The target is the bacterial iron-only hydrogenase system regulator.

Target sequence: MDSRVSVISIIIKDEEAAGTVNELLHEFRQYIVGRMGIPYRERKVSIISVVLDAPGDVTSSLSGKLGMIDGVSAKTLTAKM

Starting minibinder sequence: GEEEEEEEILDALIPAAVKEMKKIQREYAKVKGDDDWYISDEVGDEDDPEVRKLAKQYKELMKLLIKLLEIKEEINQ

Modelled complex:
Amino acid sequence: MDSRVSVISIIIKDEEAAGTVNELLHEFRQYIVGRMGIPYRERKVSIISVVLDAPGDVTSSLSGKLGMIDGVSAKTLTAKM
Amino acid sequence: GEEEEEEEILDALIPAAVKEMKKIQREYAKVKGDDDWYISDEVGDEDDPEVRKLAKQYKELMKLLIKLLEIKEEINQ
Repeated sequence: MDSRVSVISIIIKDEEAAGTVNELLHEFRQYIVGRMGIPYRERKVSIISVVLDAPGDVTSSLSGKLGMIDGVSAKTLTAKM
Repeated sequence: GEEEEEEEILDALIPAAVKEMKKIQREYAKVKGDDDWYISDEVGDEDDPEVRKLAKQYKELMKLLIKLLEIKEEINQ
């Protein structure tokens, strides 16, 4: 299975969505190389960067699910190899 | 061309950065006993100097990788 490297930049504008984001990332944890950010407490906006090593359809699934959460923006950058 | 050479460099650097991040993630999981690794953006909350070093390396690699991916996306527009 050809995996691709992607970074999903997640902006959580509504802190109530942070739990939903974290649960979703946990569901995909087997593909996550790393995550960095402060999803709570500092400001009304949290920024989380997530690096995935996954097939393209898996990355698209996670990105799409993140984009459906009210109060969450996600931008995905994929290394085409 | 110049863009083609940049893409070749990115195609080498991106996998190398990912490999290093996977190594750091495994080391972090061993120290914390947790497979849901989470590295705070804030520096100074970690008591263990080795954990702080891993967190700093991870942050630098994440910033680099994001920048590399942004450049690659611009080339491929």

All structures and binding outcomes here are computational predictions, not measurements.

## Position 25

Q: Binder Gln25 only grazes target Val33. How does serine in place of Gln25 affect binding strength?

A: Predicted binding strength increases, and this mutant becomes the parent sequence, which is kept until another improves on it. Ser25 hydrogen-bonds to the backbone of target Val33, suggesting that a small side chain with a hydroxyl suits this strand.

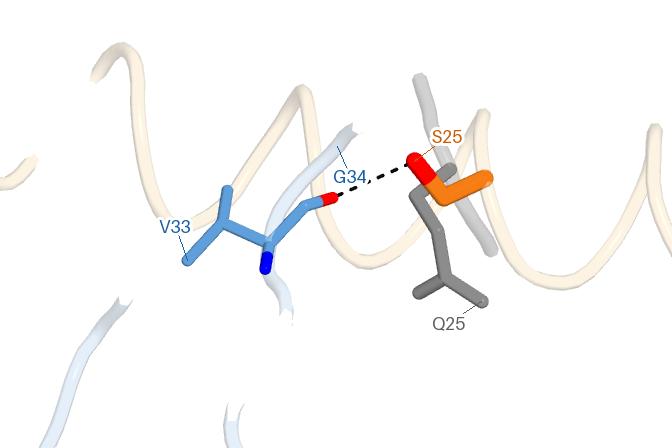
Serine (orange) in place of Gln25 (gray), with target Val33 and Gly34 (blue). Here and below, any dashes link polar atoms that lie close in one sampled model; only those that persist from model to model count as bonds in the text.

## Positions 25, 41 and 66

Q: Binder Ser25 bonds to target Val33, Asp41 has no steady partner, and Ile66 brushes target Val7, Met36, Ser49 and Val51. Is binding gained or reduced with valine in place of Ser25, serine in place of Asp41 and leucine in place of Ile66?

A: Predicted binding is reduced, and the mutant cannot be placed reliably. Losing the Ser25 hydroxyl may contribute, but the three effects cannot be separated.

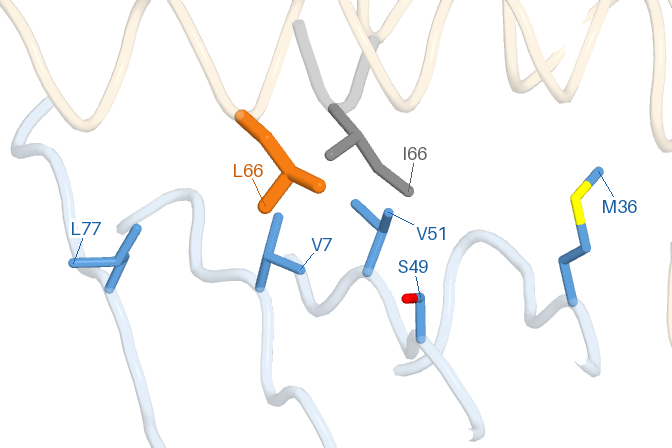
Leucine in place of Ile66, with target Val7, Met36, Ser49, Val51 and Leu77.

## Position 25

Q: What is the expected effect of tyrosine in place of Ser25, which bonds to the backbone of target Val33?

A: It is expected to diminish binding greatly. No dependable complex emerges; the ring is probably too bulky to sit so close to the strand.

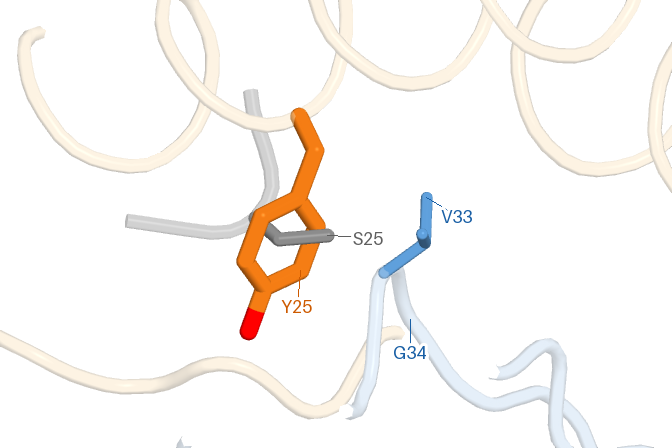
Tyrosine in place of Ser25, with target Val33 and Gly34.

## Position 58

Q: Tyr58, in the binder's second helix, hydrogen-bonds to the backbone of target Arg35. Would arginine in place of Tyr58 likely compromise the hold?

A: Yes, the predicted hold is far weaker, and the binder's placement is uncertain. A flexible, charged side chain may substitute poorly for a ring against this strand.

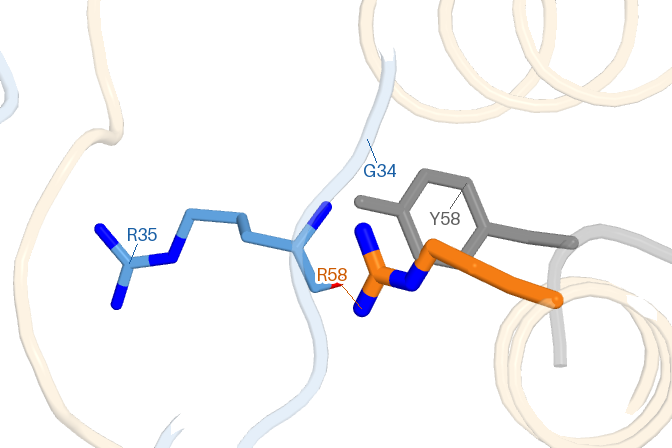
Arginine in place of Tyr58, with target Gly34 and Arg35.

## Position 69

Q: Leu69, in the binder's second helix, rests against target Val5 and Val7. Does glutamate in place of Leu69 strengthen binding?

A: No, predicted binding gets much weaker, with no trustworthy arrangement of the two chains. Burying a charge against nonpolar valines is probably costly.

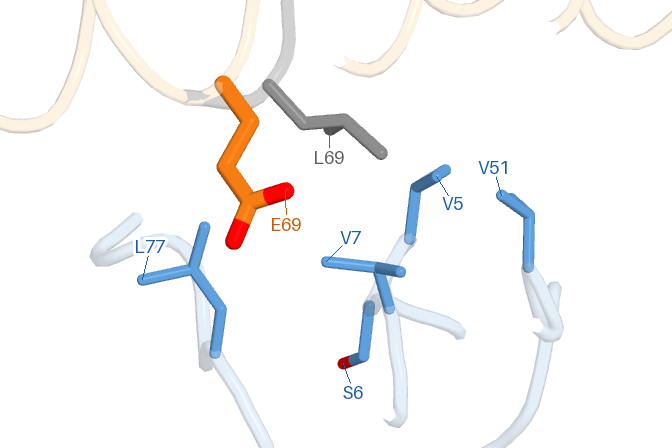
Glutamate in place of Leu69, overlaid on the earlier pose, with target Val5, Ser6, Val7, Val51 and Leu77.

## Position 51

Q: The binder's own Val51, in its second helix, makes no lasting target contact. What is the impact of alanine in place of Val51?

A: Computed binding strength decreases, and the pose is unreliable. Contacts do not explain this, though valine may support the binder's fold.

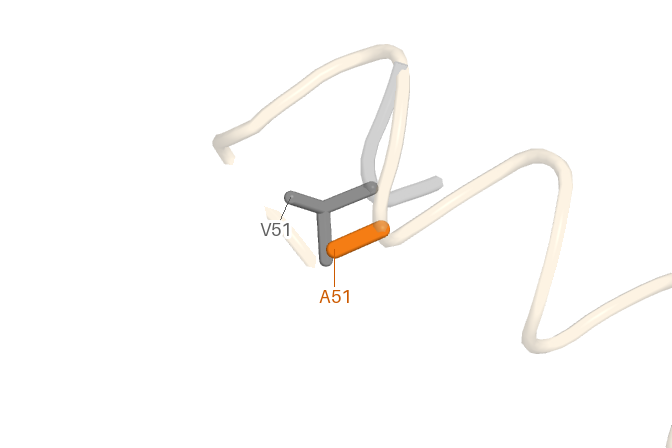
Alanine in place of binder Val51, overlaid on the earlier pose, with no target residue near enough to draw.

## Position 25

Q: Is binding gained or reduced with threonine in place of Ser25, the hydrogen-bond partner of target Val33?

A: Neither; predicted binding is about unchanged, so serine stays. Thr25 keeps the bond, and binder Lys72 gains one to the backbone of target Lys80. Either small hydroxyl-bearing residue seems to fit.

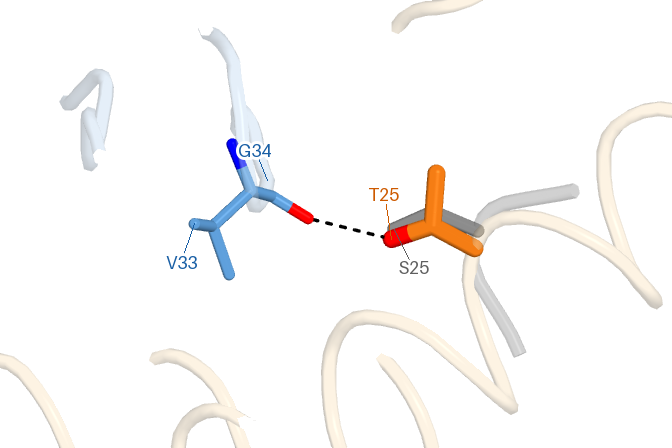
Threonine in place of Ser25, with target Val33 and Gly34.

## Position 69

Q: What is the expected effect of isoleucine in place of Leu69, which lies against target Val5 and Val7?

A: It is expected to enhance binding greatly, and this mutant becomes the parent sequence. Ile69 keeps those contacts and adds target Val51, Leu77 and Ala79. In this sequence, its different branching apparently fits the nonpolar patch better.

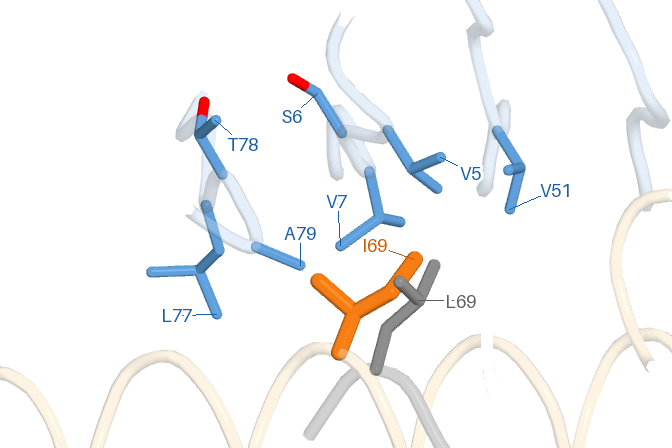
Isoleucine in place of Leu69, with target residues including Val5, Val7, Val51, Leu77 and Ala79.

## Positions 15, 36 and 58

Q: Binder Pro15 touches target Met81, while binder Asp36 skims target Arg35 and Tyr58 bonds to that arginine's backbone. Would alanine in place of Pro15, serine in place of Asp36 and glutamate in place of Tyr58 compromise the hold?

A: Yes, severely, according to the prediction. Glu58 keeps the bond, but Ala15 and Ser36 lack steady partners, the binder shifts, and its Ile69 leaves target Val5 and Val7. Losing the ring may matter, although no replacement is isolated.

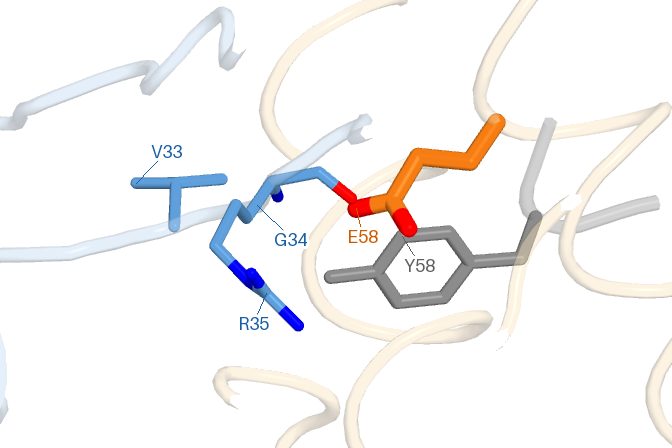
Glutamate in place of Tyr58, with target Val33, Gly34 and Arg35.

## Position 39

Q: Ile39, in the binder's loop, lightly contacts target Arg35, Met36 and Gly37. Does glutamate in place of Ile39 strengthen binding?

A: No, modelled binding gets weaker. Glu39 merely brushes target Asn22 and Arg35, forming no salt bridge. A nonpolar side chain probably sits better beside target Met36.

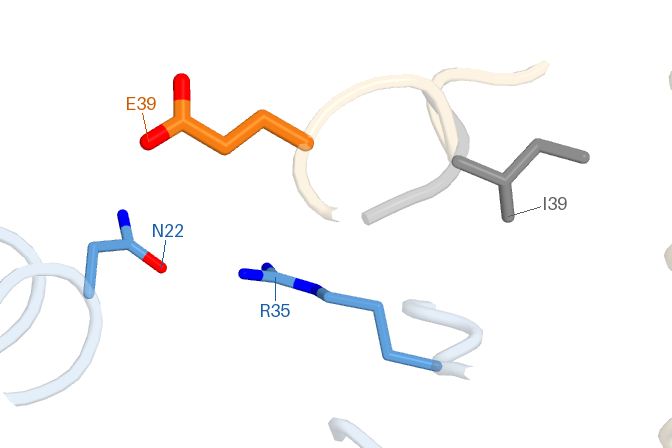
Glutamate in place of Ile39, the old binder overlaid on the new pose, with target Asn22 and Arg35.

## Position 42

Q: Glu42, in the binder's loop, has no consistent target partner. What is the impact of proline in place of Glu42?

A: Predicted binding strength decreases. Pro42 grazes target Arg35 and binder Lys63 meets target Met36, which does not explain the decline. Proline may restrict the loop's shape.

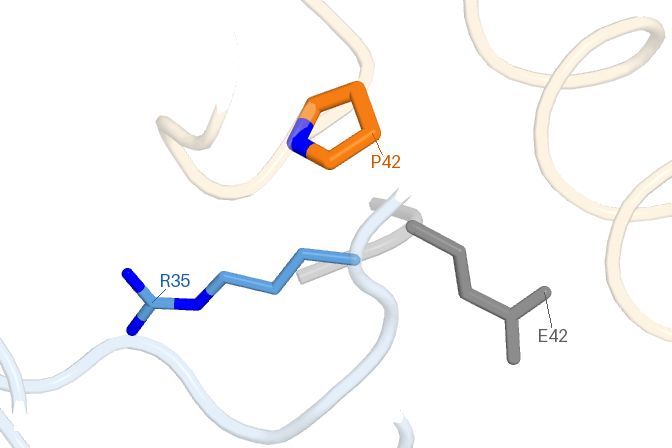
Proline in place of Glu42, the old binder overlaid on the new pose, with target Arg35.

## Position 62

Q: Met62, in the binder's second helix, nestles against target Gly34, Arg35, Met36 and Val51. Is binding gained or reduced with lysine in place of Met62?

A: Reduced, in the prediction. Lys62 hydrogen-bonds to target Ser49 and the binder's loop gains contacts, but binder Pro15, Met21 and Tyr58 each lose one. The gains apparently cannot repay the loss of methionine's nonpolar packing.

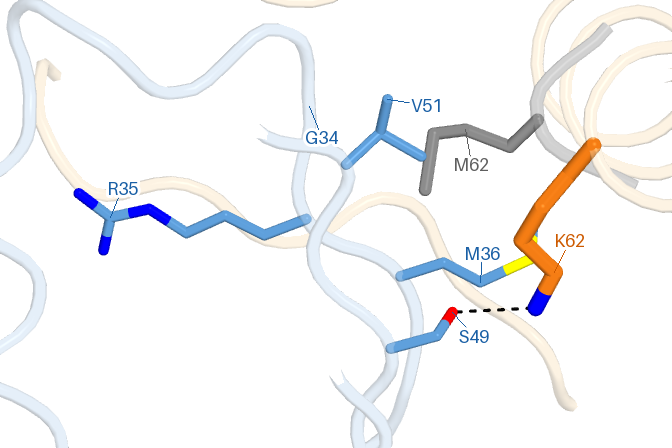
Lysine in place of Met62, with target Gly34, Arg35, Met36, Ser49 and Val51.

## Position 15

Q: Pro15, in the binder's first helix, leans on target Met81. What is the expected effect of arginine in place of Pro15?

A: Essentially no effect is expected, and the parent sequence stays. Arg15 still touches target Met81, probably through its hydrocarbon stem, while gains and losses elsewhere seem to balance.

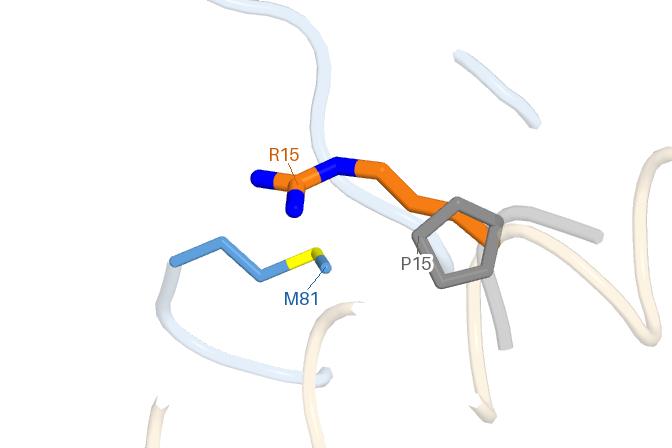
Arginine in place of Pro15, with target Met81.

## Positions 9, 11 and 15

Q: In the binder's first helix, Ile9 has no steady partner, while Asp11 and Pro15 touch target Met81. Would arginine in place of Ile9, threonine in place of Asp11 and arginine in place of Pro15 compromise the hold?

A: Unlikely; the hold is predicted to tighten, and all three enter the parent sequence. Thr11 and Arg15 touch target Met81, Arg9 finds no steady partner, and binder Ile39 gains a backbone hydrogen bond with target Arg35. Arg15 alone was neutral, so the other replacements or the combination presumably matter, perhaps by lessening the helix's negative charge.

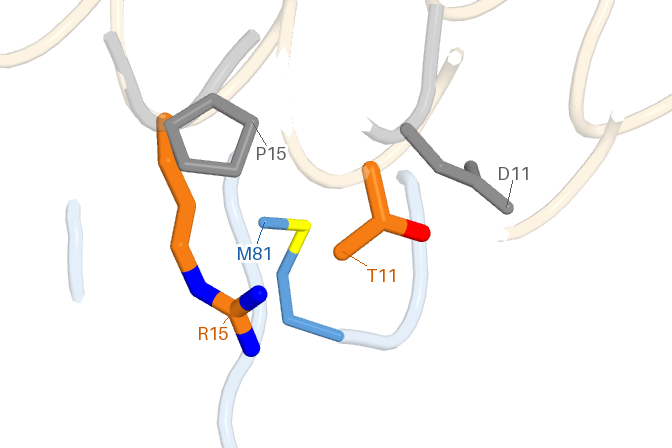
Arginine in place of Pro15 and threonine in place of Asp11, with target Met81.

## Position 37

Q: Trp37, in the binder's loop, only skims target Arg35. Does glycine in place of Trp37 strengthen binding?

A: No, predicted binding gets far weaker. Gly37 makes no lasting contact, binder Asp36 loses its salt bridge to target Arg35, and binder Ser25 and Tyr38 lose hydrogen bonds to target Val33 and Asn22, respectively. Tryptophan probably braces the loop, positioning its neighbors.

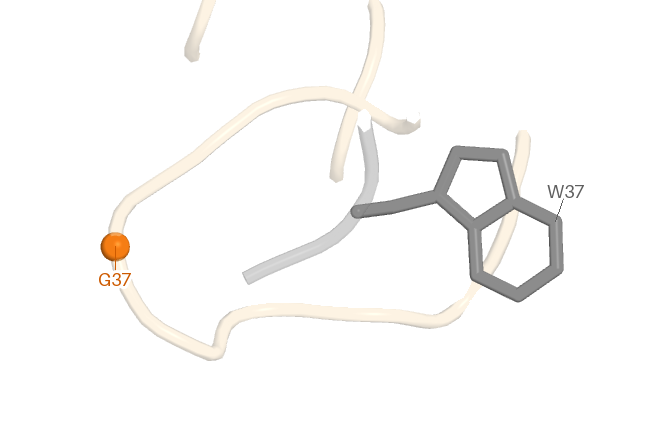
Glycine in place of Trp37, the old binder overlaid on the new pose, with no target residue near enough to draw.

## Position 39

Q: Binder Ile39 now pairs backbone to backbone with target Arg35 and Gly37 and rests on target Met36. What is the impact of glutamate in place of Ile39 here?

A: Computed binding strength decreases sharply. Glu39 retains only a backbone hydrogen bond to target Arg35, and binder Asp36 and Tyr38 lose polar contacts. A more engaged loop may have more to lose.

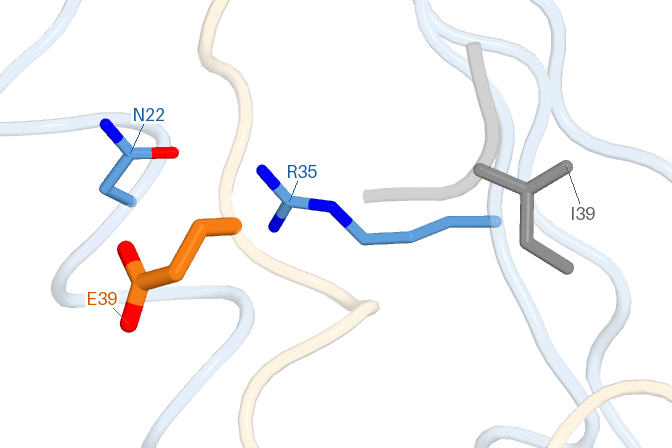
Glutamate in place of Ile39, the old binder overlaid on the new pose, with target Asn22 and Arg35.

## Position 69

Q: Binder Ile69 now lies against target Leu77, Thr78 and Ala79. Is binding gained or reduced with leucine in place of Ile69?

A: Neither; predicted binding is roughly unchanged, so isoleucine stays. Leu69 meets target Val5, Val7 and Leu77. Isoleucine's earlier advantage seems to depend on the surrounding sequence.

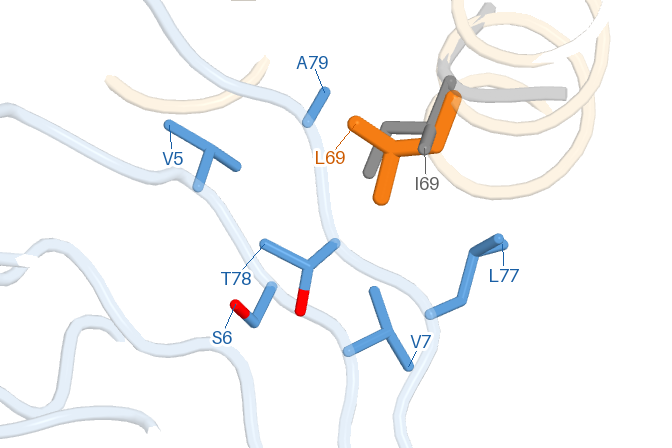
Leucine in place of Ile69, with target Val5, Ser6, Val7, Leu77, Thr78 and Ala79.

## Position 73

Q: Glu73, in the binder's second helix, brushes target Thr78. What is the expected effect of serine in place of Glu73?

A: It is expected to diminish binding. Ser73 grazes target Leu77 and Thr78, while binder Tyr38, Ile39 and Asp41 lose contacts. Local contacts offer little explanation; serine may make the helix less stable.

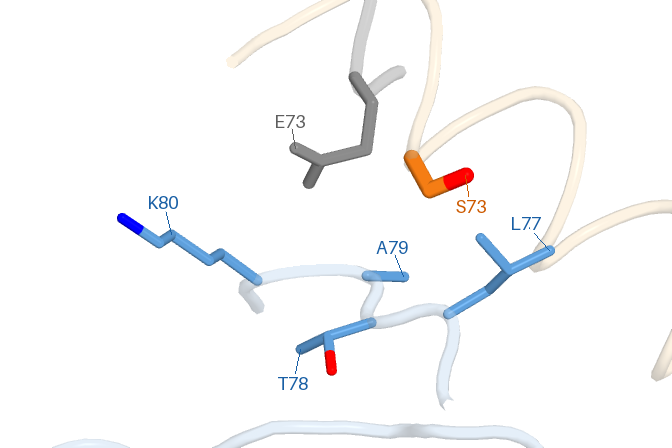
Serine in place of Glu73, with target Leu77, Thr78, Ala79 and Lys80.

## What the predictions favor

The best design overall is: GEEEEEEERLTALIRAAVKEMKKISREYAKVKGDDDWYISDEVGDEDDPEVRKLAKQYKELMKLLIKLIEIKEEINQ

It carries the replacements Arg9, Thr11, Arg15, Ser25 and Ile69, and is predicted to bind far better than the starting design, with a confidently modelled interface.

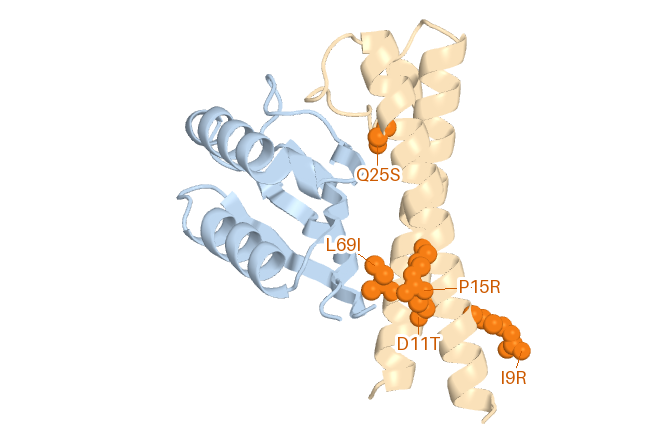
The final complex, with the target pale blue, the binder pale orange and side chains that differ from the start as orange spheres.

The predictions favor nonpolar side chains over the target's strands. Binder Ile14, Val18, Met62, Leu65, Ile66 and Ile69 together cover target Val5, Val7, Val33, Met36, Val51, Leu77 and Ala79. At binder position 69, isoleucine matches or beats leucine, depending on context.

They also favor hydrogen bonds to the target's backbone from Val33 to Gly37, supplied by serine or threonine at binder position 25, tyrosine at 58 and the backbone of isoleucine at 39. In the binder's loop, probably braced by Trp37, Tyr38 bonds to target Asn22, and the acidic Asp36, Glu42 and Asp45 form salt bridges with target Arg35, Arg41 or Arg43.

In the binder, the predictions disfavor a bulky ring at 25, the charged residues tried at 39, 58, 62 and 69, glycine at 37 and proline at 42. They also favor keeping binder Val51 and Glu73: a residue with little target contact is not necessarily free to change.